# Design review: an antibody Fv against a mercuric transport protein

The starting design is an antibody Fv that sits across the strands and neighbouring loops of its target, the periplasmic component of a mercuric transport protein from Eubacteriales.

Target sequence: MKKIYALGDVTCSHCAQVMETKMSAIPGVTSAMISFKLKKVTVNMDDDKEAEVESQVLNLIENPVYCKTCPNR

Starting design: VH: EVQLVESGGGLVQPGGSLRLSCAASGFTFSSYDMNWVRQAPGKGLEWVSYITKDGSSTYYADSVKGRFTISRDNAKNSLYLQMNSLRAEDTAVYYCAREGARRVSGDNIQYMEYWGQGTLVTVSS VL: DIVMTQSPLSLPVTPGEPASISCRSSQSVEFADGINLLDWYLQKPGQSPQLLIYLASKRASGVPDRFSGSGSGTDFTLKISRVEAEDVGVYYCMQTYSPDTFGQGTRLEIK

Computed backbone of the complex, before any changes:
């Protein structure tokens, strides 16, 4: 299945790339793609993993502790 | 009439720096996201950088990250590209481009509607 | 990155005849049902690029109706119903779903 999530305060290329990599690594995710112009992320996932994947995706969006510095803002 | 005029191109040695400017007129500059796009001589188009209308977010192609900085001054209706650590492969005509937008199903879809005439940057010994 | 592949790369055309340019993306550029983030540009000789088509099929302001775009997902086509001398130039498709990437260009020439 495909789900689209709004991005909050992710404002630079570096942090967007880190987030995309972490989302792609979630078990049940087949792909994750950030559109910075739309301020959205598109996540493709296994149909039976929706709840687990969504919880992790929303946590990464809302808690950007994994990327505290934008080296080239 | 929407006008975008790039300036600041020229000849520079590898490792040097150059600052490009894009002067905007004929529209409310602070209402539009902006891009830089380049074209190496005899080659195709390559997106370089993007900045939101308020300047709060900036994005770069991997080929220029860490070397180029996009900025804008909305009071002066001007867009800038600071280019440092220049390489031969940065030789290109540099265009600024204004995003147009259309709302489709609640999403604001953007496209590069207006382009300047370009300014040539040559990086050569 | 999403790779955009154009075909043909060179397109000689007799004036008054139709032309067709193909663009294929390495990944789907359909953001939502019917919303394909695919644009077409024309660069006439000695000029900057100009927008022709956005959202795969919408003509930009001032673009003649002999230009039309179609396709979805990974396969897109630009058609010119009757080529005119002023249509000479290089045509680029571009996706804007991820960081923008252009096709390599199709050079349209009068033969």
């Amino acid at each position: 299945m495909k789900k689209i999530y709004a991005l909050g305060d992710v404002t630079c290329s570096h942090c967007a790339q880190v987030m995309e990599t972490k989302m792609s690594a979630i078990p049940g995710v087949t792909s994750a793609m950030i559109s910075f112009k739309l301020k959205k992320v598109t996540v493709n996932m296994d149909d039976d993993k929706e709840a687990e994947v969504e919880s992790q995706v929303l946590n990464l969006i809302e808690n950007p502790v994994y990327c505290k510095t934008c080296p080239n803002r | 009439e929407v006008q975008l005029v790039e300036s600041g191109g020229g000849l520079v040695q590898p490792g040097g720096s150059l600052r490009l400017s894009c002067a905007a007129s004929g529209f409310t500059f602070s209402s539009y996201d902006m891009n830089w796009v380049r074209q190496a001589p005899g080659k195709g188009l390559e997106w370089v950088s993007y900045i939101t209308k308020d300047g709060s977010s900036t994005y770069y192609a991997d080929s220029v990250k860490g070397r180029f900085t996009i900025s804008r001054d909305n009071a002066k209706n001007s867009l800038y590209l600071q280019m440092n650590s220049l390489r031969a492969e940065d030789t290109a005509v540099y265009y600024c481009a204004r995003e147009g937008a259309r709302r489709v199903s609640g999403d604001n879809i953007q496209y590069m509607e207006y382009w300047g005439q370009g300014t040539l940057v040559t990086v050569s010994s | 990155d999403i790779v955009m592949t154009q075909s043909p790369l060179s397109l000689p055309v007799t004036p008054g005849e139709p032309a067709s340019i193909s663009c294929r993306s390495s990944q789907s550029v359909e953001f939502a049902d019917g919303i394909n983030l695919l644009d077409w540009y024309l660069q006439k000789p000695g000029q900057s690029p100009q927008l022709l088509i956005y959202l795969a099929s919408k003509r930009a302001s001032g673009v003649p109706d002999r230009f039309s775009g179609s396709g979805s997902g990974t396969d897109f086509t630009l058609k010119i119903s009757r080529v005119e001398a002023e249509d000479v130039g290089v045509y680029y498709c571009m996706q804007t779903y991820s960081p923008d990437t252009f096709g390599q260009g199709t050079r349209l020439e009068i033969k």

Nothing here is measured; every structure and outcome is a computed prediction. Numbering is sequential along each chain.

Target F36 lies among heavy-chain W47, Y50 and Y59 and light-chain P99. Next to it, target K37 forms salt bridges with heavy-chain E99 and light-chain D100 and a hydrogen bond with heavy-chain N35. Light-chain F31 covers target I4, L38 and K40, while light-chain Y97 meets target M33, S35 and T42. Each variant is compared with the template, meaning the best design so far.

## 1. Light-chain F31M, T96I and Y97L

Computed for light-chain F31M, T96I and Y97L: far weaker binding to the target. The variant cannot be placed reliably, so its contacts are unknown. It gives up the ring covering target I4, L38 and K40 and the tyrosine that hydrogen-bonds to target T42, whereas T96 only grazes the surface. No single substitution can be blamed, and the starting design remains the template.

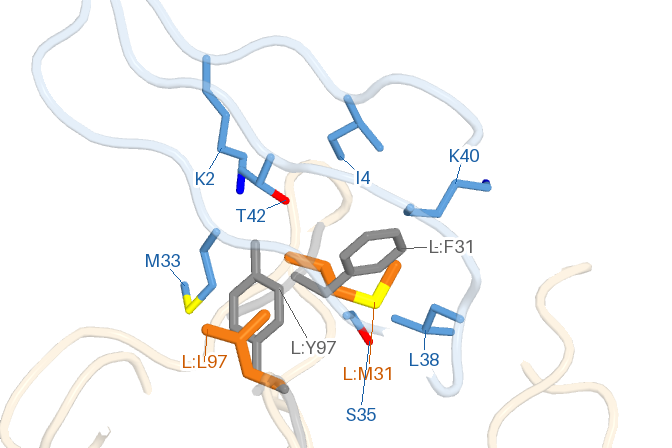
Light-chain F31M and Y97L overlaid on the template's pose near target I4, M33, L38 and T42, with old side chains gray, new ones orange and target residues blue. In every panel, a dashed line is a polar contact in that particular model; the discussion ignores those that don't recur across predictions.

## 2. Heavy-chain Y50A and T58R

Grafting heavy-chain Y50A and T58R onto the template greatly loosens its predicted grip, and no dependable pose emerges. Y50 rests against target F36 and K37, while T58 makes only glancing contact. Alanine probably leaves a hollow beside those central residues, though the arginine may also contribute. Neither is kept.

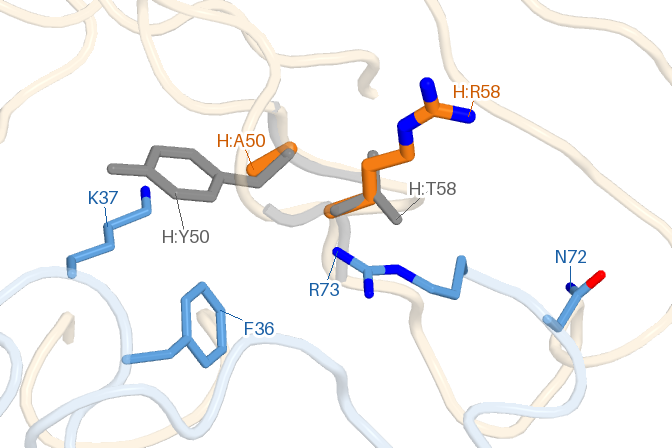
Heavy-chain Y50A and T58R overlaid on the template's pose, with target F36, K37, N72 and R73.

## 3. Light-chain P99W

For light-chain P99W, the model expects binding to rise. Proline contacts target F36; tryptophan keeps that contact, extends to helix residues S13, A16 and Q17, and hydrogen-bonds to target E20. Heavy-chain D62 and K65 also gain hydrogen bonds to target Q17. The broad indole seems to fill space between loop and helix that proline cannot reach. This variant becomes the template.

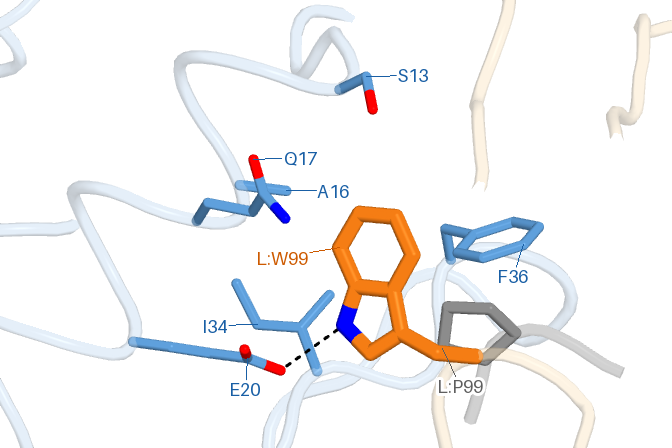
Light-chain P99W with target S13, A16, Q17, E20 and F36.

## 4. Light-chain E30Y, F31W and D100K

With light-chain E30Y, F31W and D100K, the modelled grip is much looser than before, and the pose is uncertain. D100K replaces a salt-bridge partner of target K37 with a like charge, a plausible cause. Tryptophan may also crowd target I4 and L38, while E30 bonds to target K2 through its backbone, which tyrosine could in principle preserve. The template stands.

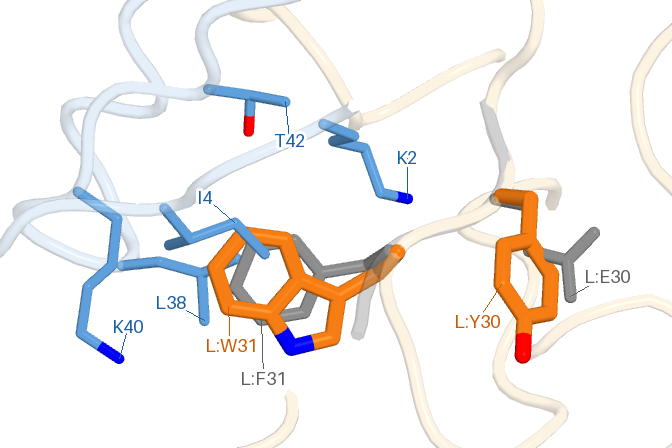
Light-chain E30Y and F31W overlaid on the template's pose, with target K2, I4, L38 and K40.

## 5. Light-chain Y97T

Our model suggests that light-chain Y97T severely hinders recognition of the target. Tyrosine lies against target M33 and T42, hydrogen-bonds to T42, and bonds through its backbone to target S35. The threonine variant has no trustworthy placement and is dropped. A short, polar side chain that branches near the backbone probably cannot cover this strand surface.

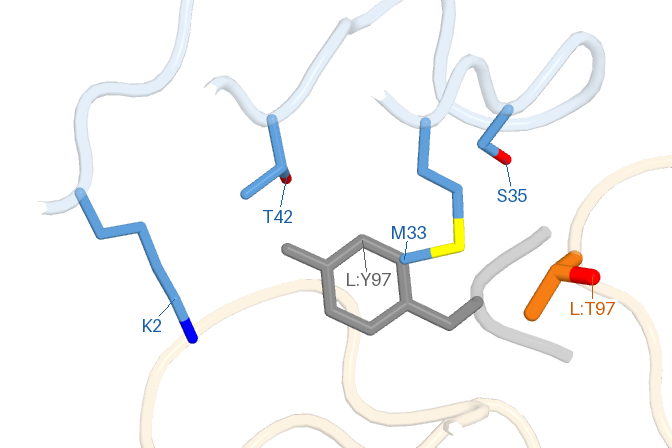
Light-chain Y97T with target K2, M33, S35 and T42.

## 6. Heavy-chain Q110L

Bottom line on heavy-chain Q110L: much poorer predicted binding. Glutamine only brushes target K37 in the template and leucine sits more firmly against it, so the contacts do not explain the loss. One possibility is that the charged groups gathered around K37 need a polar neighbour. Glutamine stays.

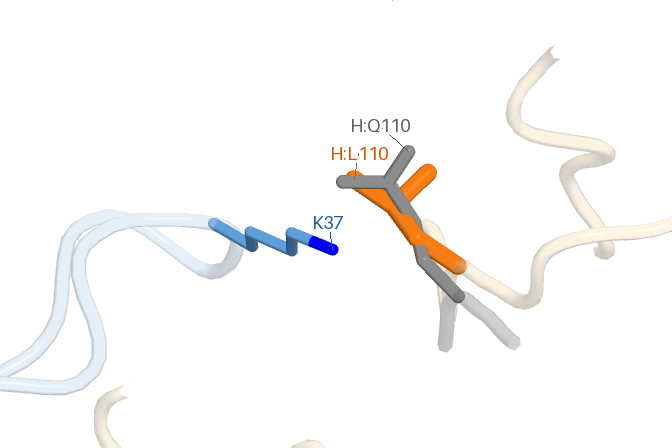
Heavy-chain Q110L with target K37.

## 7. Light-chain W99S

Light-chain W99S is computed to bind far more weakly. Serine retains just a faint contact with target F36, losing the helix contacts and the hydrogen bond to target E20. The bond from heavy-chain D62 to target Q17 also disappears. Both smaller residues, proline and serine, fare worse than tryptophan, which suggests that reach and bulk matter here. W99 stays.

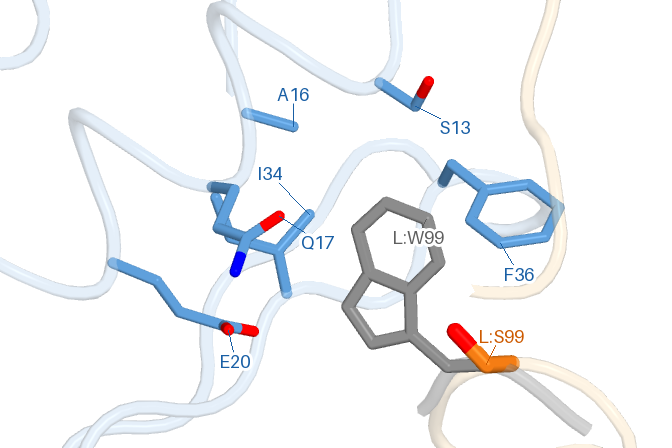
Light-chain W99S with target S13, A16, Q17, E20 and F36.

## 8. Light-chain S28N and L37P

Adding light-chain S28N and L37P to the template sharply loosens its predicted grip. N28 comes to skim target K2, and position 37 loses a slight contact with target L38. Elsewhere, light-chain Q27 and A32 gain contacts with target M33 and I4, and light-chain D33 gains a salt bridge to target K40. These gains cannot account for the result; proline may instead disturb the backbone at the base of CDR-L1. Both substitutions are discarded.

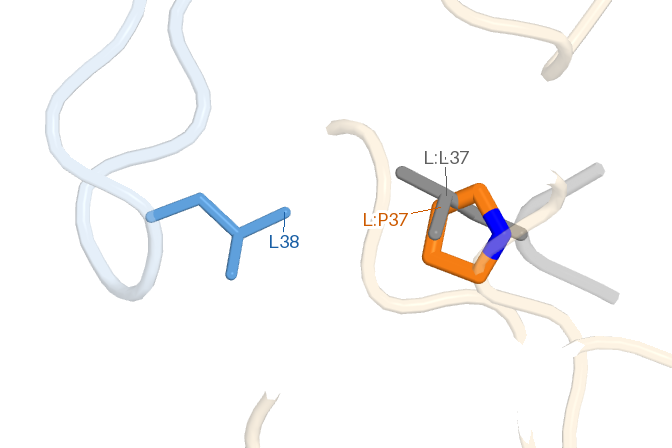
Light-chain L37P with target L38.

## 9. Heavy-chain Y59L and light-chain F31M

For heavy-chain Y59L with light-chain F31M, the model expects binding to fall steeply and settles on no clear pose. Y59 spans target T11, C12, S13 and F36 and hydrogen-bonds to the T11 backbone, while F31 covers target I4, L38 and K40. Both replacements are hydrophobic, so ring shape or the tyrosine hydroxyl may be what is missing. The template is unchanged.

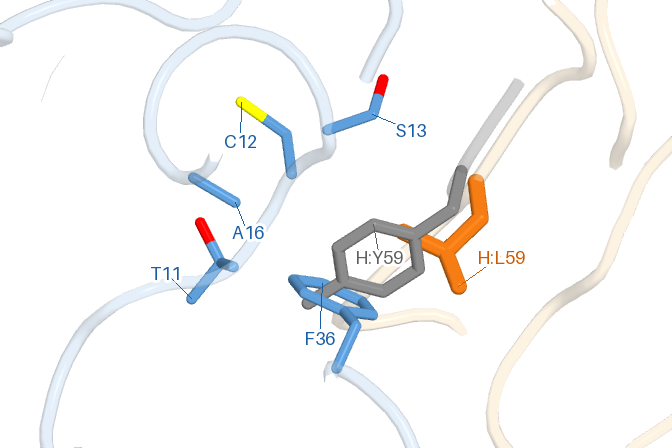
Heavy-chain Y59L with target T11, C12, S13 and F36.

## 10. Light-chain Y97D

The light-chain Y97D variant's predicted grip is far looser than the template's, and its position on the target is unresolved. Aspartate removes the ring lying on target M33 and T42 and brings a charge that is costly to bury against methionine. Together with Y97T, this suggests that small polar residues suit the site poorly. The substitution is not kept.

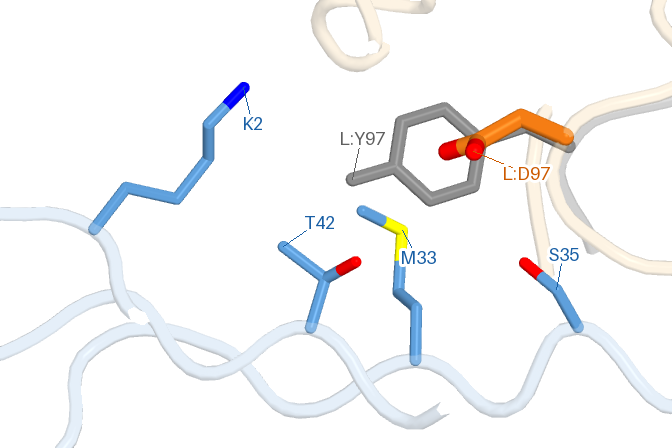
Light-chain Y97D overlaid on the template's pose, with target M33, S35 and T42.

## 11. Heavy-chain E99D and light-chain Y97L

Our model suggests that heavy-chain E99D with light-chain Y97L enhances recognition of the target. The shorter acid keeps its salt bridge to target K37 but no longer presses against the lysine, and heavy-chain Q110 now does. Leucine preserves the target M33 contact and the backbone bond to S35 while giving up T42.

Neither substitution can be credited alone. Still, the tyrosine hydroxyl appears dispensable in this setting, and leucine is not necessarily the cause of the loss in variant 1. Both substitutions enter the template.

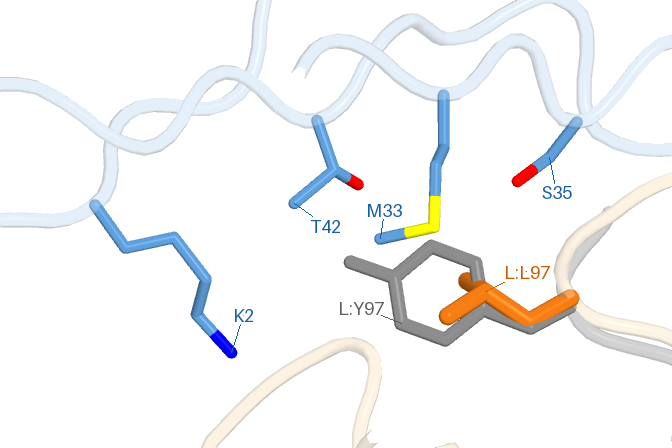
Light-chain Y97L with target K2, M33, S35 and T42.

## 12. Light-chain A32E, L97F and S98G

Bottom line on light-chain A32E, L97F and S98G: improved binding in the model. Phenylalanine regains contact with target T42 while holding M33 and the backbone bond to S35. Glycine has less contact with target M33 than serine does, E32 only skims target I4, and light-chain W99 loses its hydrogen bond to target E20. The restored ring is a plausible source of the gain, but backbone freedom from glycine or added negative charge near the target's lysines could also help. All three are carried forward.

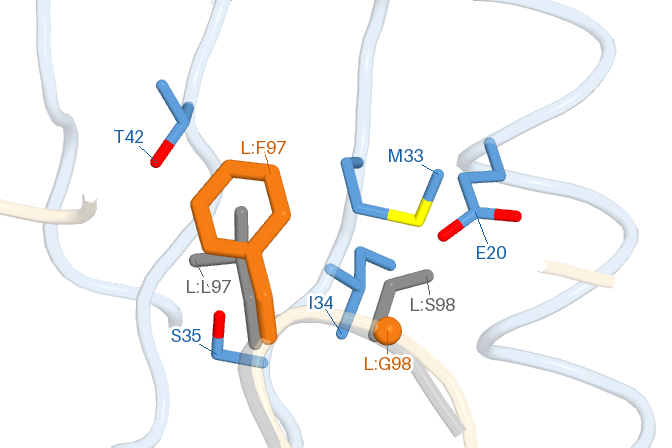
Light-chain L97F and S98G with target E20, M33, I34, S35 and T42.

## 13. Heavy-chain Y50A and Y59H, light-chain E30R

Computed for heavy-chain Y50A and Y59H with light-chain E30R: much weaker binding, with no reliable arrangement of the complex. Both tyrosines flank target F36, so shrinking them probably opens its pocket. Arginine also brings positive charge close to target K2. Y50A again accompanies a large loss, though again with other substitutions. The template stands.

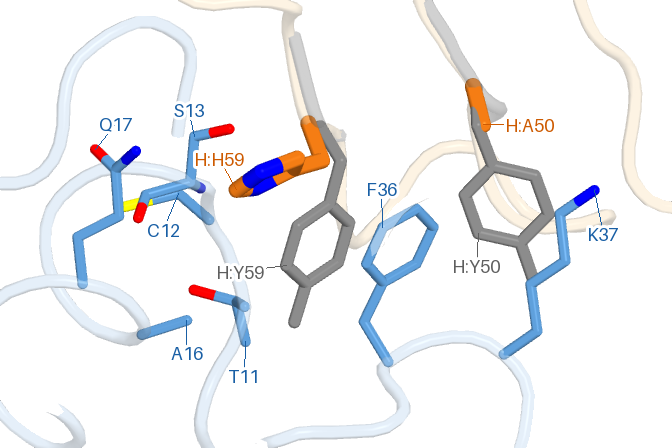
Heavy-chain Y50A and Y59H overlaid on the template's pose, with target C12, S13, F36 and K37.

## 14. Heavy-chain T58K and D107Y

Grafting heavy-chain T58K and D107Y onto the template leaves its predicted grip about the same. T58 by now makes backbone-to-backbone hydrogen bonds with target T11 and S13, and lysine keeps only the latter. Y107 lies against target K40 in place of a salt bridge, and heavy-chain I109 loses contact with target L38. These positions may be tolerant, or the effects may cancel. Neither substitution is adopted.

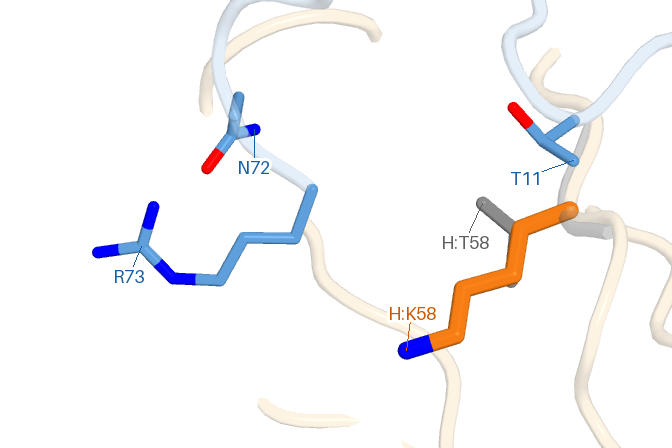
Heavy-chain T58K with target T11, N72 and R73.

## 15. Heavy-chain S57A and T58K, light-chain T96S

For heavy-chain S57A and T58K with light-chain T96S, the model expects binding to hold roughly steady. A57 meets target T11 as serine does, and S96 stays at the fringe of target S35. K58 loses the backbone bond to T11 but lies along target R73 and hydrogen-bonds to its backbone. That contact with the chain's end, which may be mobile, brings no evident net benefit, and the template is retained.

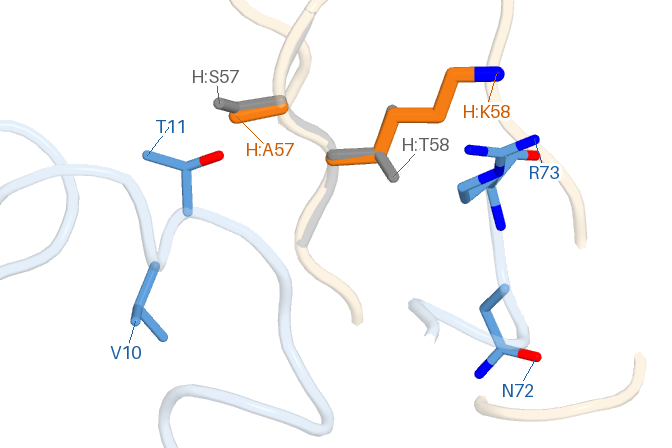
Heavy-chain S57A and T58K with target V10, T11, N72 and R73.

## 16. Light-chain T96S

The light-chain T96S variant's modelled grip is essentially no tighter or looser than before. Threonine and serine each make only marginal contact with target S35, so the methyl group that distinguishes them seems to contribute little. The template keeps threonine.

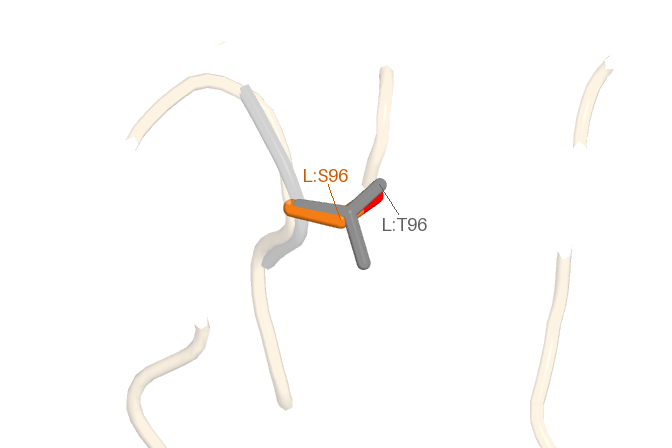
Light-chain T96S, with no target residue near enough to be drawn.

## 17. Heavy-chain D99G and light-chain F97I

Our model suggests that heavy-chain D99G with light-chain F97I hinders recognition of the target. Glycine abandons the salt bridge to target K37. Isoleucine keeps target M33 and the backbone bond to S35 but loses T42, and a new contact between light-chain Q27 and M33 does not compensate. Because leucine makes similar contacts in variant 11, the missing acid is the likelier cause, although isoleucine's branching may matter too. Neither is kept.

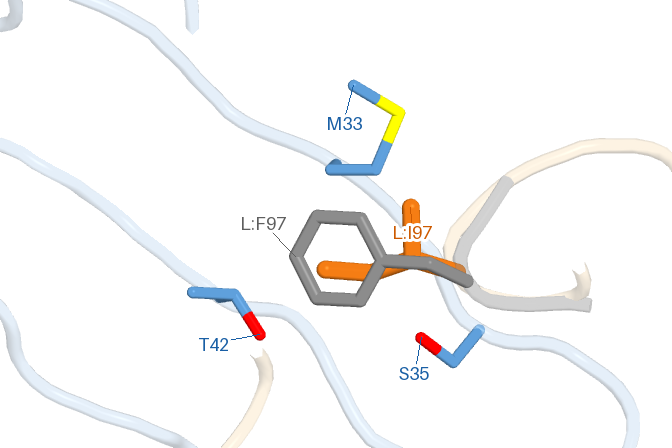
Light-chain F97I with target M33, S35 and T42.

## The final design and what the target wants

The best design is variant 12: VH: EVQLVESGGGLVQPGGSLRLSCAASGFTFSSYDMNWVRQAPGKGLEWVSYITKDGSSTYYADSVKGRFTISRDNAKNSLYLQMNSLRAEDTAVYYCARDGARRVSGDNIQYMEYWGQGTLVTVSS VL: DIVMTQSPLSLPVTPGEPASISCRSSQSVEFEDGINLLDWYLQKPGQSPQLLIYLASKRASGVPDRFSGSGSGTDFTLKISRVEAEDVGVYYCMQTFGWDTFGQGTRLEIK

It carries heavy-chain E99D and light-chain A32E, Y97F, S98G and P99W. It is predicted to bind far better than the starting design, and its interface is modelled with confidence.

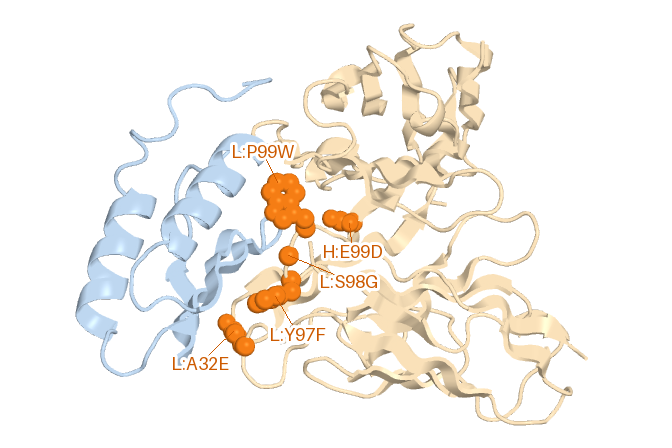
The whole final complex, with the target pale blue, the binder pale orange and side chains that differ from the start as orange spheres.

The predictions favor an aromatic enclosure for target F36, built from heavy-chain W47, Y50 and Y59 and light-chain W99. That last tryptophan is the only gain traced to a single substitution. Its value seems to lie in reaching the helix at target A16 and Q17, since the best design does without its hydrogen bond to target E20.

Around target K37, they favor acids at heavy-chain 99 and light-chain 100, with polar heavy-chain N35 and Q110 alongside. Over target M33 and T42, they favor a sizeable hydrophobic residue at light-chain 97: phenylalanine in the best design, with leucine workable in combination. Light-chain F31 is worth preserving over target I4, L38 and K40, although its replacements are only tested with other substitutions.

The predictions argue against small polar residues at light-chain 97 and 99 and against leucine at heavy-chain 110. With less certainty about individual causes, they also discourage trimming the heavy-chain tyrosines around target F36, removing or reversing the charges around target K37, and placing proline at light-chain 37. Heavy-chain 57, 58 and 107 and light-chain 96 accept the substitutions tried, with no predicted gain in binding.